Side-chain substitutions in an antibody Fv modelled against a Coriobacteriales carrier domain

The target is a carrier domain-containing protein from Coriobacteriales, possibly one domain of a longer chain: MDKNELLATLAGLAKEAYKTDADITPDTTFDELGKGSMKMIALTSMIENELDAEVTVSEIMNMKTFGELVDRVAEEVEE

The starting Fv has these VH and VL sequences: VH: EVQLVESGGGLVQPGGSLRLSCAASGFTFSKYNMTWVRQAPGKGLEWVSYIMRLFGTTYYADSVKGRFTISRDNSKNTLYLQMNSLRAEDTAVYYCARAVRSRKAYFLDVWGQGTLVTVSS VL: DIQMTQSPSSLSASVGDRVTITCQASQDIEKNVNWYQQKPGKAPKLLIYDASKLHTGVPSRFSGSGSGTDFTFTISSLQPEDIATYYCQQYLSRRLTFGQGTKVEIK

Modelled complex:
Amino acid sequence: MDKNELLATLAGLAKEAYKTDADITPDTTFDELGKGSMKMIALTSMIENELDAEVTVSEIMNMKTFGELVDRVAEEVEE
Amino acid sequence: EVQLVESGGGLVQPGGSLRLSCAASGFTFSKYNMTWVRQAPGKGLEWVSYIMRLFGTTYYADSVKGRFTISRDNSKNTLYLQMNSLRAEDTAVYYCARAVRSRKAYFLDVWGQGTLVTVSS
Amino acid sequence: DIQMTQSPSSLSASVGDRVTITCQASQDIEKNVNWYQQKPGKAPKLLIYDASKLHTGVPSRFSGSGSGTDFTFTISSLQPEDIATYYCQQYLSRRLTFGQGTKVEIK
Repeated sequence: MDKNELLATLAGLAKEAYKTDADITPDTTFDELGKGSMKMIALTSMIENELDAEVTVSEIMNMKTFGELVDRVAEEVEE
Repeated sequence: EVQLVESGGGLVQPGGSLRLSCAASGFTFSKYNMTWVRQAPGKGLEWVSYIMRLFGTTYYADSVKGRFTISRDNSKNTLYLQMNSLRAEDTAVYYCARAVRSRKAYFLDVWGQGTLVTVSS
Repeated sequence: DIQMTQSPSSLSASVGDRVTITCQASQDIEKNVNWYQQKPGKAPKLLIYDASKLHTGVPSRFSGSGSGTDFTFTISSLQPEDIATYYCQQYLSRRLTFGQGTKVEIK
């Protein structure tokens, strides 16, 4: 999986979890998306289910940008 | 055996530049995230920067952002730290370290011996 | 940033003593803590990861425990070669942070 495919997949999951049609890019902040814990829980569940990557709500709460999430998931999807 | 060897440290005046190198051997360099950590004389450890194995994404401590650039050359098994606009507070021993992701764990398992950077008039 | 506060800053103990070092995180970091040993003039060395797991080749007298905000590192029977400074380090945030260190000396 290349970086663009991973970004597109994660952006799609985030749009669904945050119920938004806004473009999500690596520079998009979680402040812009909102830090509601239920939406973050939904996002982490989708990521685990779709990508078999275990990212916790606590981790996401300590991220500034969506690009940090992409990088975190990338640590687990390629050896 | 796995080794990391830093080089390029020395004495430099404030506002100057220096490039550190970290030569890796004994492992597949391209499969690991790489990190710089520094230690001012008599002080504790401070994370400086890391670079990911995938996509080459880079992260910096706020204290060095905009002045330092981490890079890697996988064909030469070498990690670099370009340091510009150096300040007295950048004086430290600079270590490179290999990062390992193991399930939920993330740790620095192999460290170099360090190279001393002194920023002084 | 997540701050890590170690206690004590330094200690002296006799060979064979049980040594305990604590580390407190500024927020809940689950088990995302490592412990490193740095002997004088040497690079740091990983001892404990994931709060309590021994890295390969680390003697069993070293141990770690804790979860959330409070973490403990223990040397069950201090040896002369354990003279070092010990650091906790969090990795919940991608901006890694270390505790200020605990210097351990022999009386």

The site is largely helical and acidic. One helix presents E68, D71, R72, A74, E75 and E78, mainly to CDR-H2, CDR-H3 and CDR-L3. A neighbouring stretch from E54 to K64, part loop and part helix, mostly faces VL. Numbering is sequential along each chain; binder residues carry the prefix VH or VL, and unprefixed residues belong to the target.

All structures and effects on binding described here are a prediction model's presumably reasonable estimates, and none has been measured. Each mutant is built from and compared with the current lead, the best design up to that point.

(1) VL R94Y replaces a CDR-L3 arginine that forms a salt bridge with E75. The mutant ranks better than the starting design and becomes the current lead. The tyrosine lies against D71, R72 and E75, and hydrogen-bonds to both E75 and the R72 backbone. VH M52 gains contact with E75, while VH K104 no longer packs against E54. A ring that covers the helix surface while retaining a polar link to E75 is probably worth more here than the ion pair.

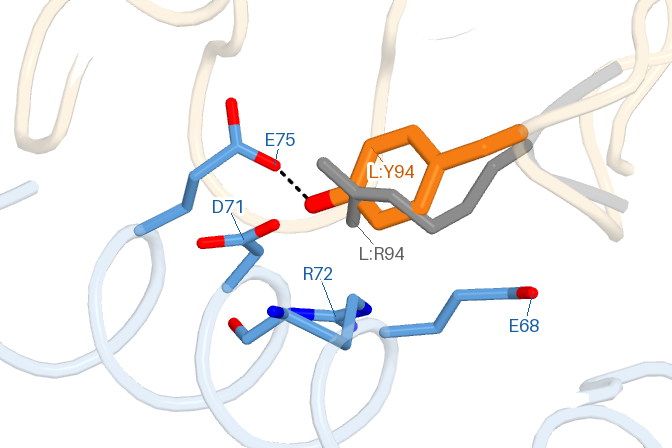
VL R94Y beside E68, D71, R72 and E75, with the old side chain in gray, the new one in orange and target residues in blue. These views use one predicted model apiece and draw its polar contacts as dashes; the text counts only contacts that most of the models share.

(2) VH T57Y and VH K104R are introduced together. The CDR-H2 threonine touches and hydrogen-bonds to D71, whereas the CDR-H3 lysine only grazes E54. The pair is predicted to destabilize the complex. The arginine rests on E54, and the tyrosine trades D71 for G67 and hydrogen bonds to D27 and the P26 backbone. VH L54 loses A74 and E78. The larger ring may pull CDR-H2 away from the helix, although the two effects cannot be separated.

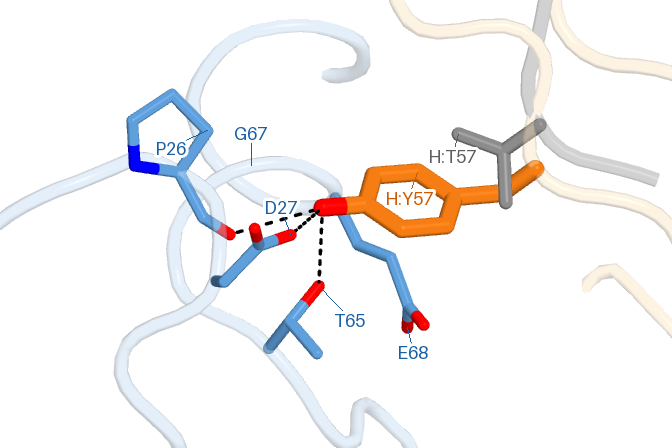
VH T57Y with P26, D27, T65, G67 and E68, the old binder laid onto the new pose.

(3) VH T57S removes only a methyl group from the same threonine, which contacts and hydrogen-bonds to D71. The result is a predicted gain, and the serine is carried forward. It keeps the hydrogen bond but gives up the packing. The contacts do not explain the improvement, though a small hydroxyl side chain appears sufficient here.

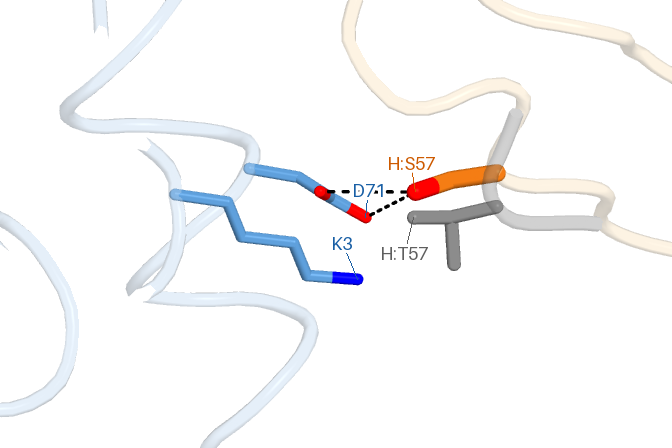
VH T57S with K3 and D71.

(4) VH N33A removes a CDR-H1 hydrogen bond to E75, and VH M52S shortens a CDR-H2 methionine lying across D71 and E75. This mutant ranks worse. Both small replacements scarcely reach the target, VH L54 loses E75 and E78, and VL Y94 loses its packing against R72. New hydrogen bonds from VH Y50 and VH R53 apparently do not compensate for the thinner cover over the helix, but neither substitution can be blamed alone.

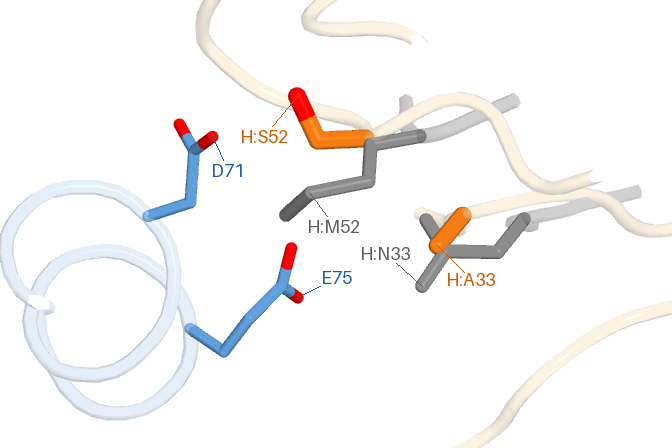
VH M52S and VH N33A with D71 and E75.

(5) VH R101H is combined with VL Y94K. The CDR-H3 arginine forms a salt bridge with E75 and touches the like-charged R72; the tyrosine packs against D71 and R72 and hydrogen-bonds to E75 and the R72 backbone. Together the substitutions are predicted to be harmful. The histidine still touches E75 without a salt bridge, and the lysine only brushes R72. Losing both polar links to E75, along with the ring's packing, is a likely cause.

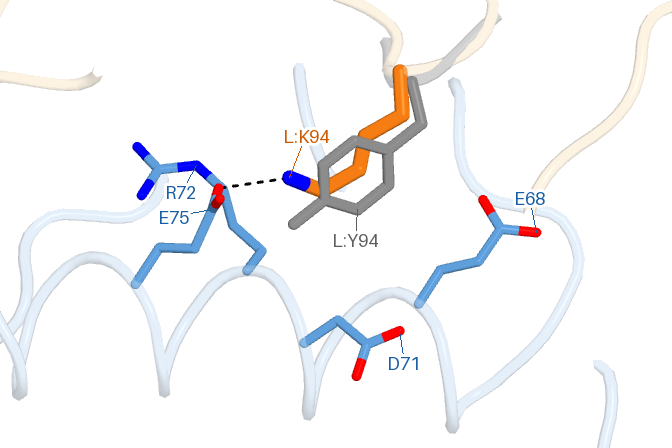
VL Y94K with E68, D71, R72 and E75.

(6) VH M52H changes only the methionine that covers D71 and E75. A predicted loss follows. The histidine keeps both contacts and even adds a hydrogen bond to E75, but VL Y94 no longer packs against D71. A flexible, nonpolar chain may fit beside that tyrosine more easily than a rigid, polar ring.

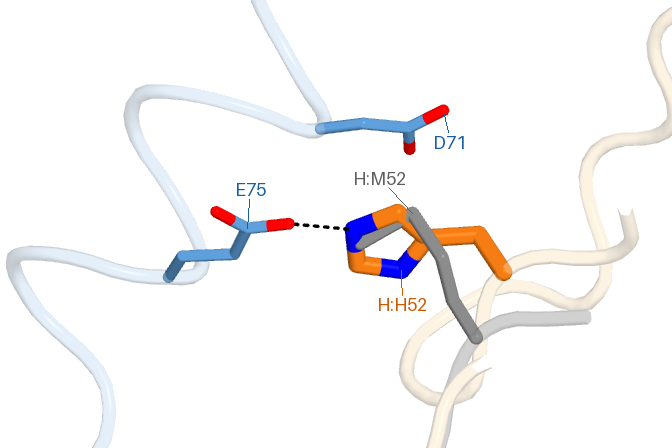
VH M52H with D71 and E75.

(7) VL S93Q lengthens a CDR-L3 serine that makes only marginal contact with N62. The mutant ranks far worse. The glutamine merely grazes M63, while VL E30 loses packing on T56, VL L92 loses S58, and VL Y94 loses its bond to the R72 backbone. The longer side chain probably disturbs the seating of its neighbours.

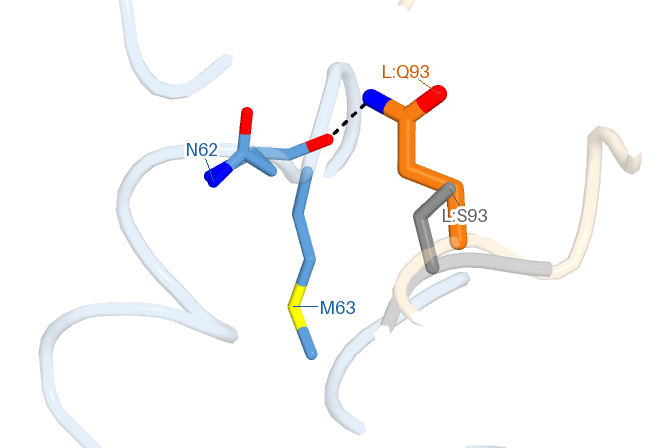
VL S93Q with N62 and M63.

(8) VL L92D and VL Y94M alter two CDR-L3 residues at once. The leucine sits against S58, E59 and N62, and the tyrosine engages D71, R72 and E75. The predicted loss is large, and the model cannot place this mutant on the target with confidence, so no new contacts can be assigned. Adding a carboxylate near E59 and removing the aromatic ring could each contribute.

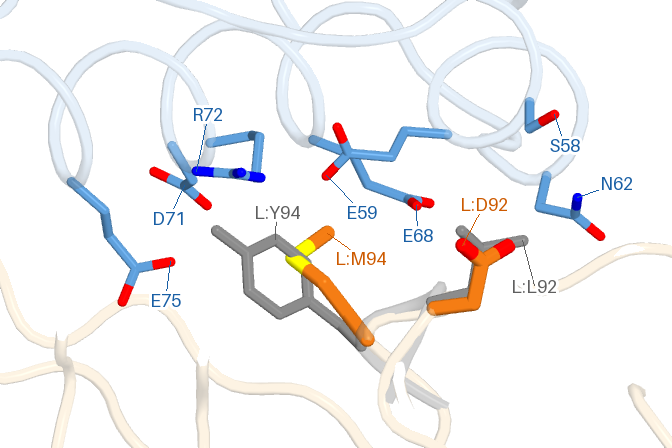
VL Y94M and VL L92D laid onto the earlier design's pose, with S58, E59, N62, E68, D71, R72 and E75.

(9) VH F107T replaces a CDR-H3 residue with no persistent target contact, and VL S93G removes the side chain that grazes N62. The combination is predicted to stabilize the complex and becomes the current lead. Neither new residue adds a direct contact. However, VL D1 now pairs with K64, VL I2 touches N62, and VL R95 hydrogen-bonds to the N62 backbone, at the cost of the bonds from VL Q27 to N62 and from VL Y94 to the R72 backbone. Glycine may let CDR-L3 settle differently, but the credit cannot be divided between the substitutions.

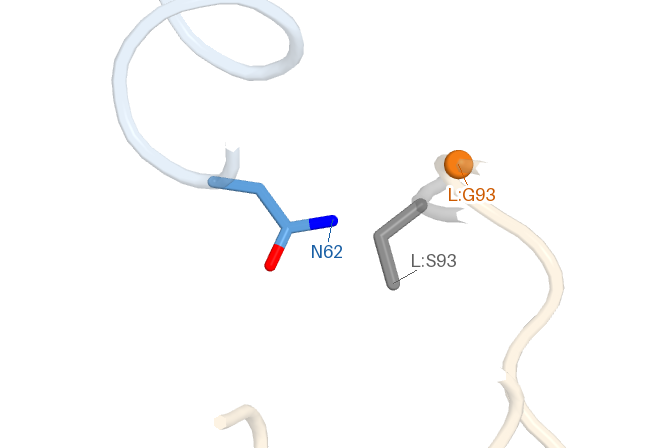
VL S93G with N62.

(10) VL L92Y puts an aromatic ring in place of the leucine against S58, E59 and N62. It is predicted to be very harmful. The tyrosine keeps S58 and N62 but loses E59, and VL E30 no longer packs against T56. Although VH R101 gains a salt bridge with E79 and VL Y94 recovers its backbone bond, the ring seems to fit this patch less well than the compact leucine.

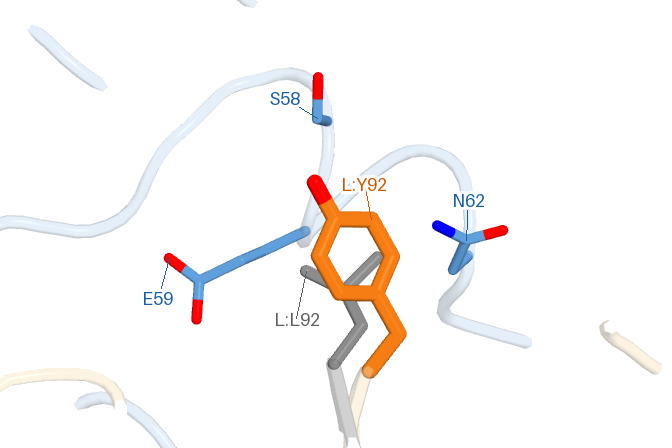
VL L92Y with S58, E59 and N62.

(11) VL L92D, now on its own, makes the same leucine over S58, E59 and N62 short and acidic. This mutant ranks far worse than the current lead. The aspartate retains only a faint contact with N62, and the salt bridge from VH D62 to K64 disappears. Lost nonpolar packing and repulsion from E59 are plausible reasons, and may account for part of the result for mutant 8.

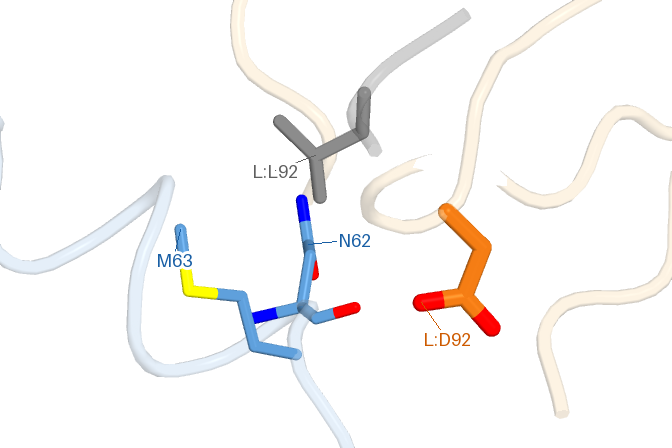
VL L92D with N62 and M63, the old binder laid onto the new pose.

(12) VL Y94E replaces the tyrosine that spans D71, R72 and E75 and hydrogen-bonds to E75. The substitution is predicted to destabilize the complex severely. The glutamate touches only E68; both VH D62 and VL D1 lose their salt bridges with K64, and VL R95 releases the N62 backbone. A negative charge among three target carboxylates is probably repelled, and it cannot cover the helix as the ring does.

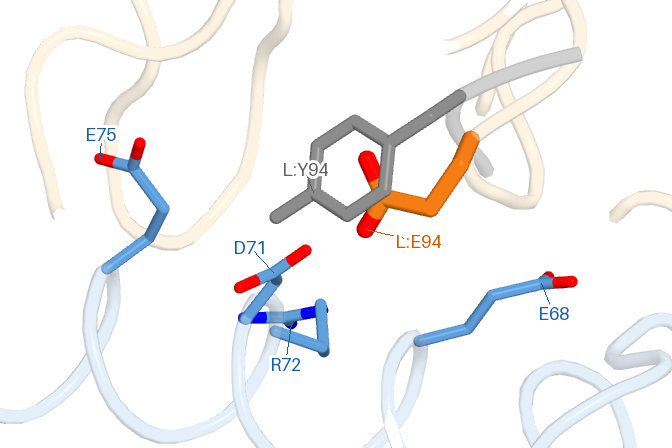
VL Y94E with E68, D71, R72 and E75.

(13) VL R95E reverses the charge of a CDR-L3 arginine that pairs with E68, hydrogen-bonds to the N62 backbone and lies against the like-charged K64. The outcome is a large predicted loss. The glutamate does form a salt bridge with K64, but the links to E68 and N62 vanish, as does the pairing of VL D1 with K64. Those links appear to outweigh any repulsion between the arginine and K64.

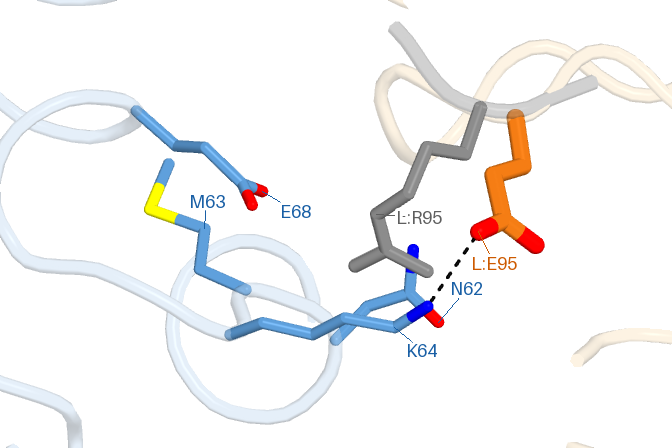
VL R95E with N62, M63, K64 and E68.

(14) VH L54R introduces a charge at a CDR-H2 leucine resting on A74, E75 and E78. It is predicted to be harmless but brings no clear advantage, so the leucine stays. The arginine touches A74 and E79 and hydrogen-bonds to the backbones of M1, A74 and V77, while VH F55 shifts from M1 to D2 and L6. Near the end of the helix, the new polar contacts seem roughly to balance what is lost.

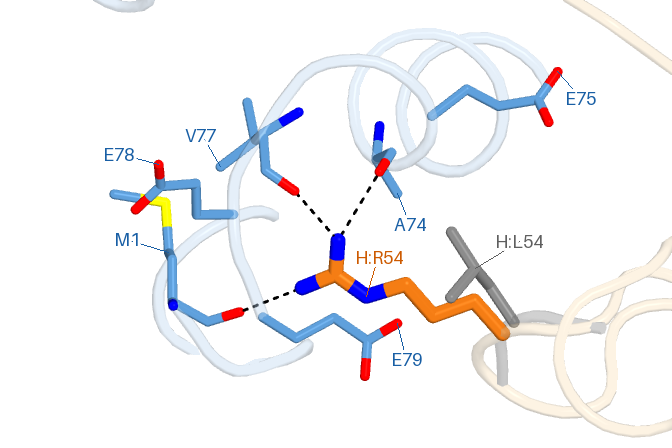
VH L54R with M1, A74, E75, V77, E78 and E79.

(15) VH S102L and VL G93Y enlarge a CDR-H3 serine that just reaches E79 and the glycine that just reaches N62. The mutant ranks far worse. The leucine finds no lasting contact, whereas the tyrosine hydrogen-bonds to E59 and packs against E59, N62, M63 and R72. Meanwhile VL I2 loses N62, VH R101 loses packing on E75, and VH D62 loses K64. Bulk at VL 93 may unsettle the surrounding interface, as suspected for glutamine, though the leucine could also contribute.

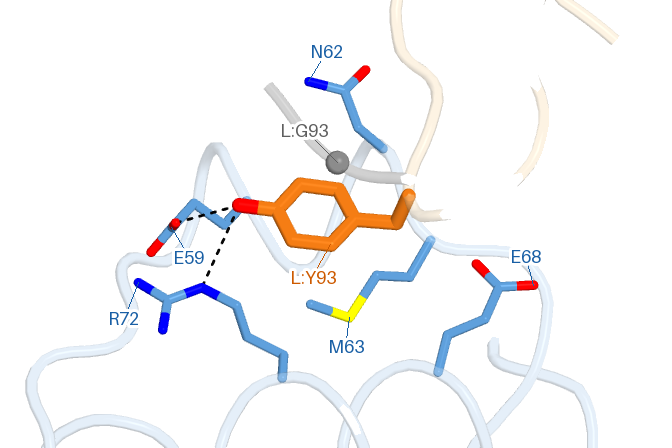
VL G93Y with E59, N62, M63, E68 and R72.

(16) VL R95Y exchanges the arginine that contacts N62, K64 and E68 for a neutral ring. The complex is predicted to be strongly destabilized. The tyrosine packs against K64 and E68 and hydrogen-bonds to E68, but provides neither the salt bridge nor the bond to the N62 backbone. Taken with the glutamate mutant, this suggests that the position depends on arginine's charge and reach.

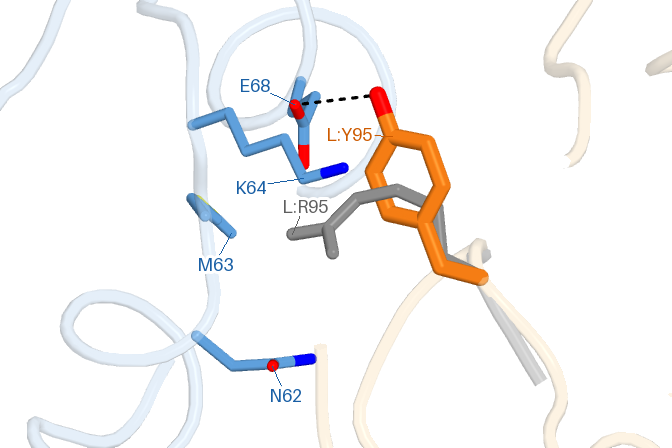
VL R95Y with N62, M63, K64 and E68.

(17) VL Y94D places a short acidic residue where the tyrosine covers D71, R72 and E75 and bonds to E75. The predicted loss is large, and no reliable pose emerges. The contacts therefore offer no explanation, but repulsion and the missing ring would be consistent with the glutamate mutant.

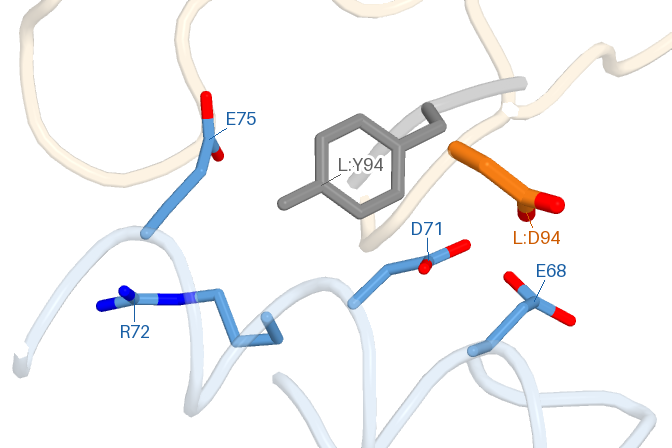
VL Y94D laid onto the earlier design's pose, with E68, D71, R72 and E75.

The best design overall is mutant 9, which carries VH T57S, VH F107T, VL S93G and VL R94Y. It ranks far better than the starting Fv, and its interface is predicted with confidence.

Its sequences are: VH: EVQLVESGGGLVQPGGSLRLSCAASGFTFSKYNMTWVRQAPGKGLEWVSYIMRLFGSTYYADSVKGRFTISRDNSKNTLYLQMNSLRAEDTAVYYCARAVRSRKAYTLDVWGQGTLVTVSS VL: DIQMTQSPSSLSASVGDRVTITCQASQDIEKNVNWYQQKPGKAPKLLIYDASKLHTGVPSRFSGSGSGTDFTFTISSLQPEDIATYYCQQYLGYRLTFGQGTKVEIK

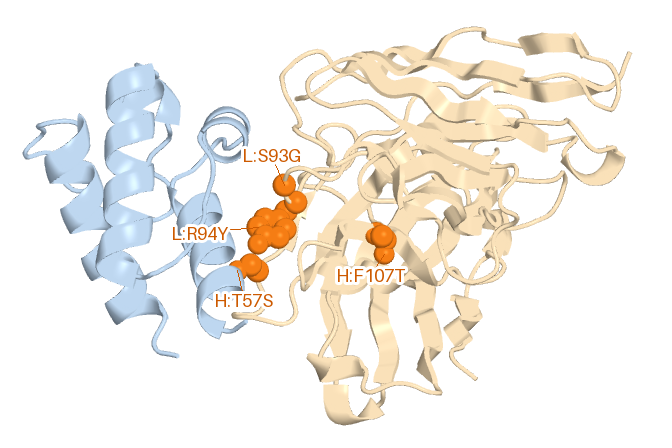
The whole final complex, with the target in pale blue, the binder in pale orange and the side chains that differ from the start as orange spheres.

The predictions favor an interface anchored by CDR-L3, with a compact aliphatic leucine at VL 92 over S58, E59 and N62, tyrosine at VL 94 across D71, R72 and E75, and arginine at VL 95 linking E68 to the N62 backbone. Between them, VL 93 appears best kept very small. On the VH side, they favor flexible methionine at VH 52 and a small hydroxyl at VH 57 directed at D71, while VH 54 accepts leucine or arginine. VH N33 and VH R101 supply polar contacts to E75 that seem worth keeping, although each is changed only in a double mutant.

The predictions disfavor acidic residues at VL 92, 94 and 95, aromatic rings at VL 92 and 95, and added bulk at VL 93. Neither positive charge nor an extra hydrogen bond is sufficient on this acidic surface. What the models favor is a side chain that fits its own patch and leaves its neighbours' contacts in place.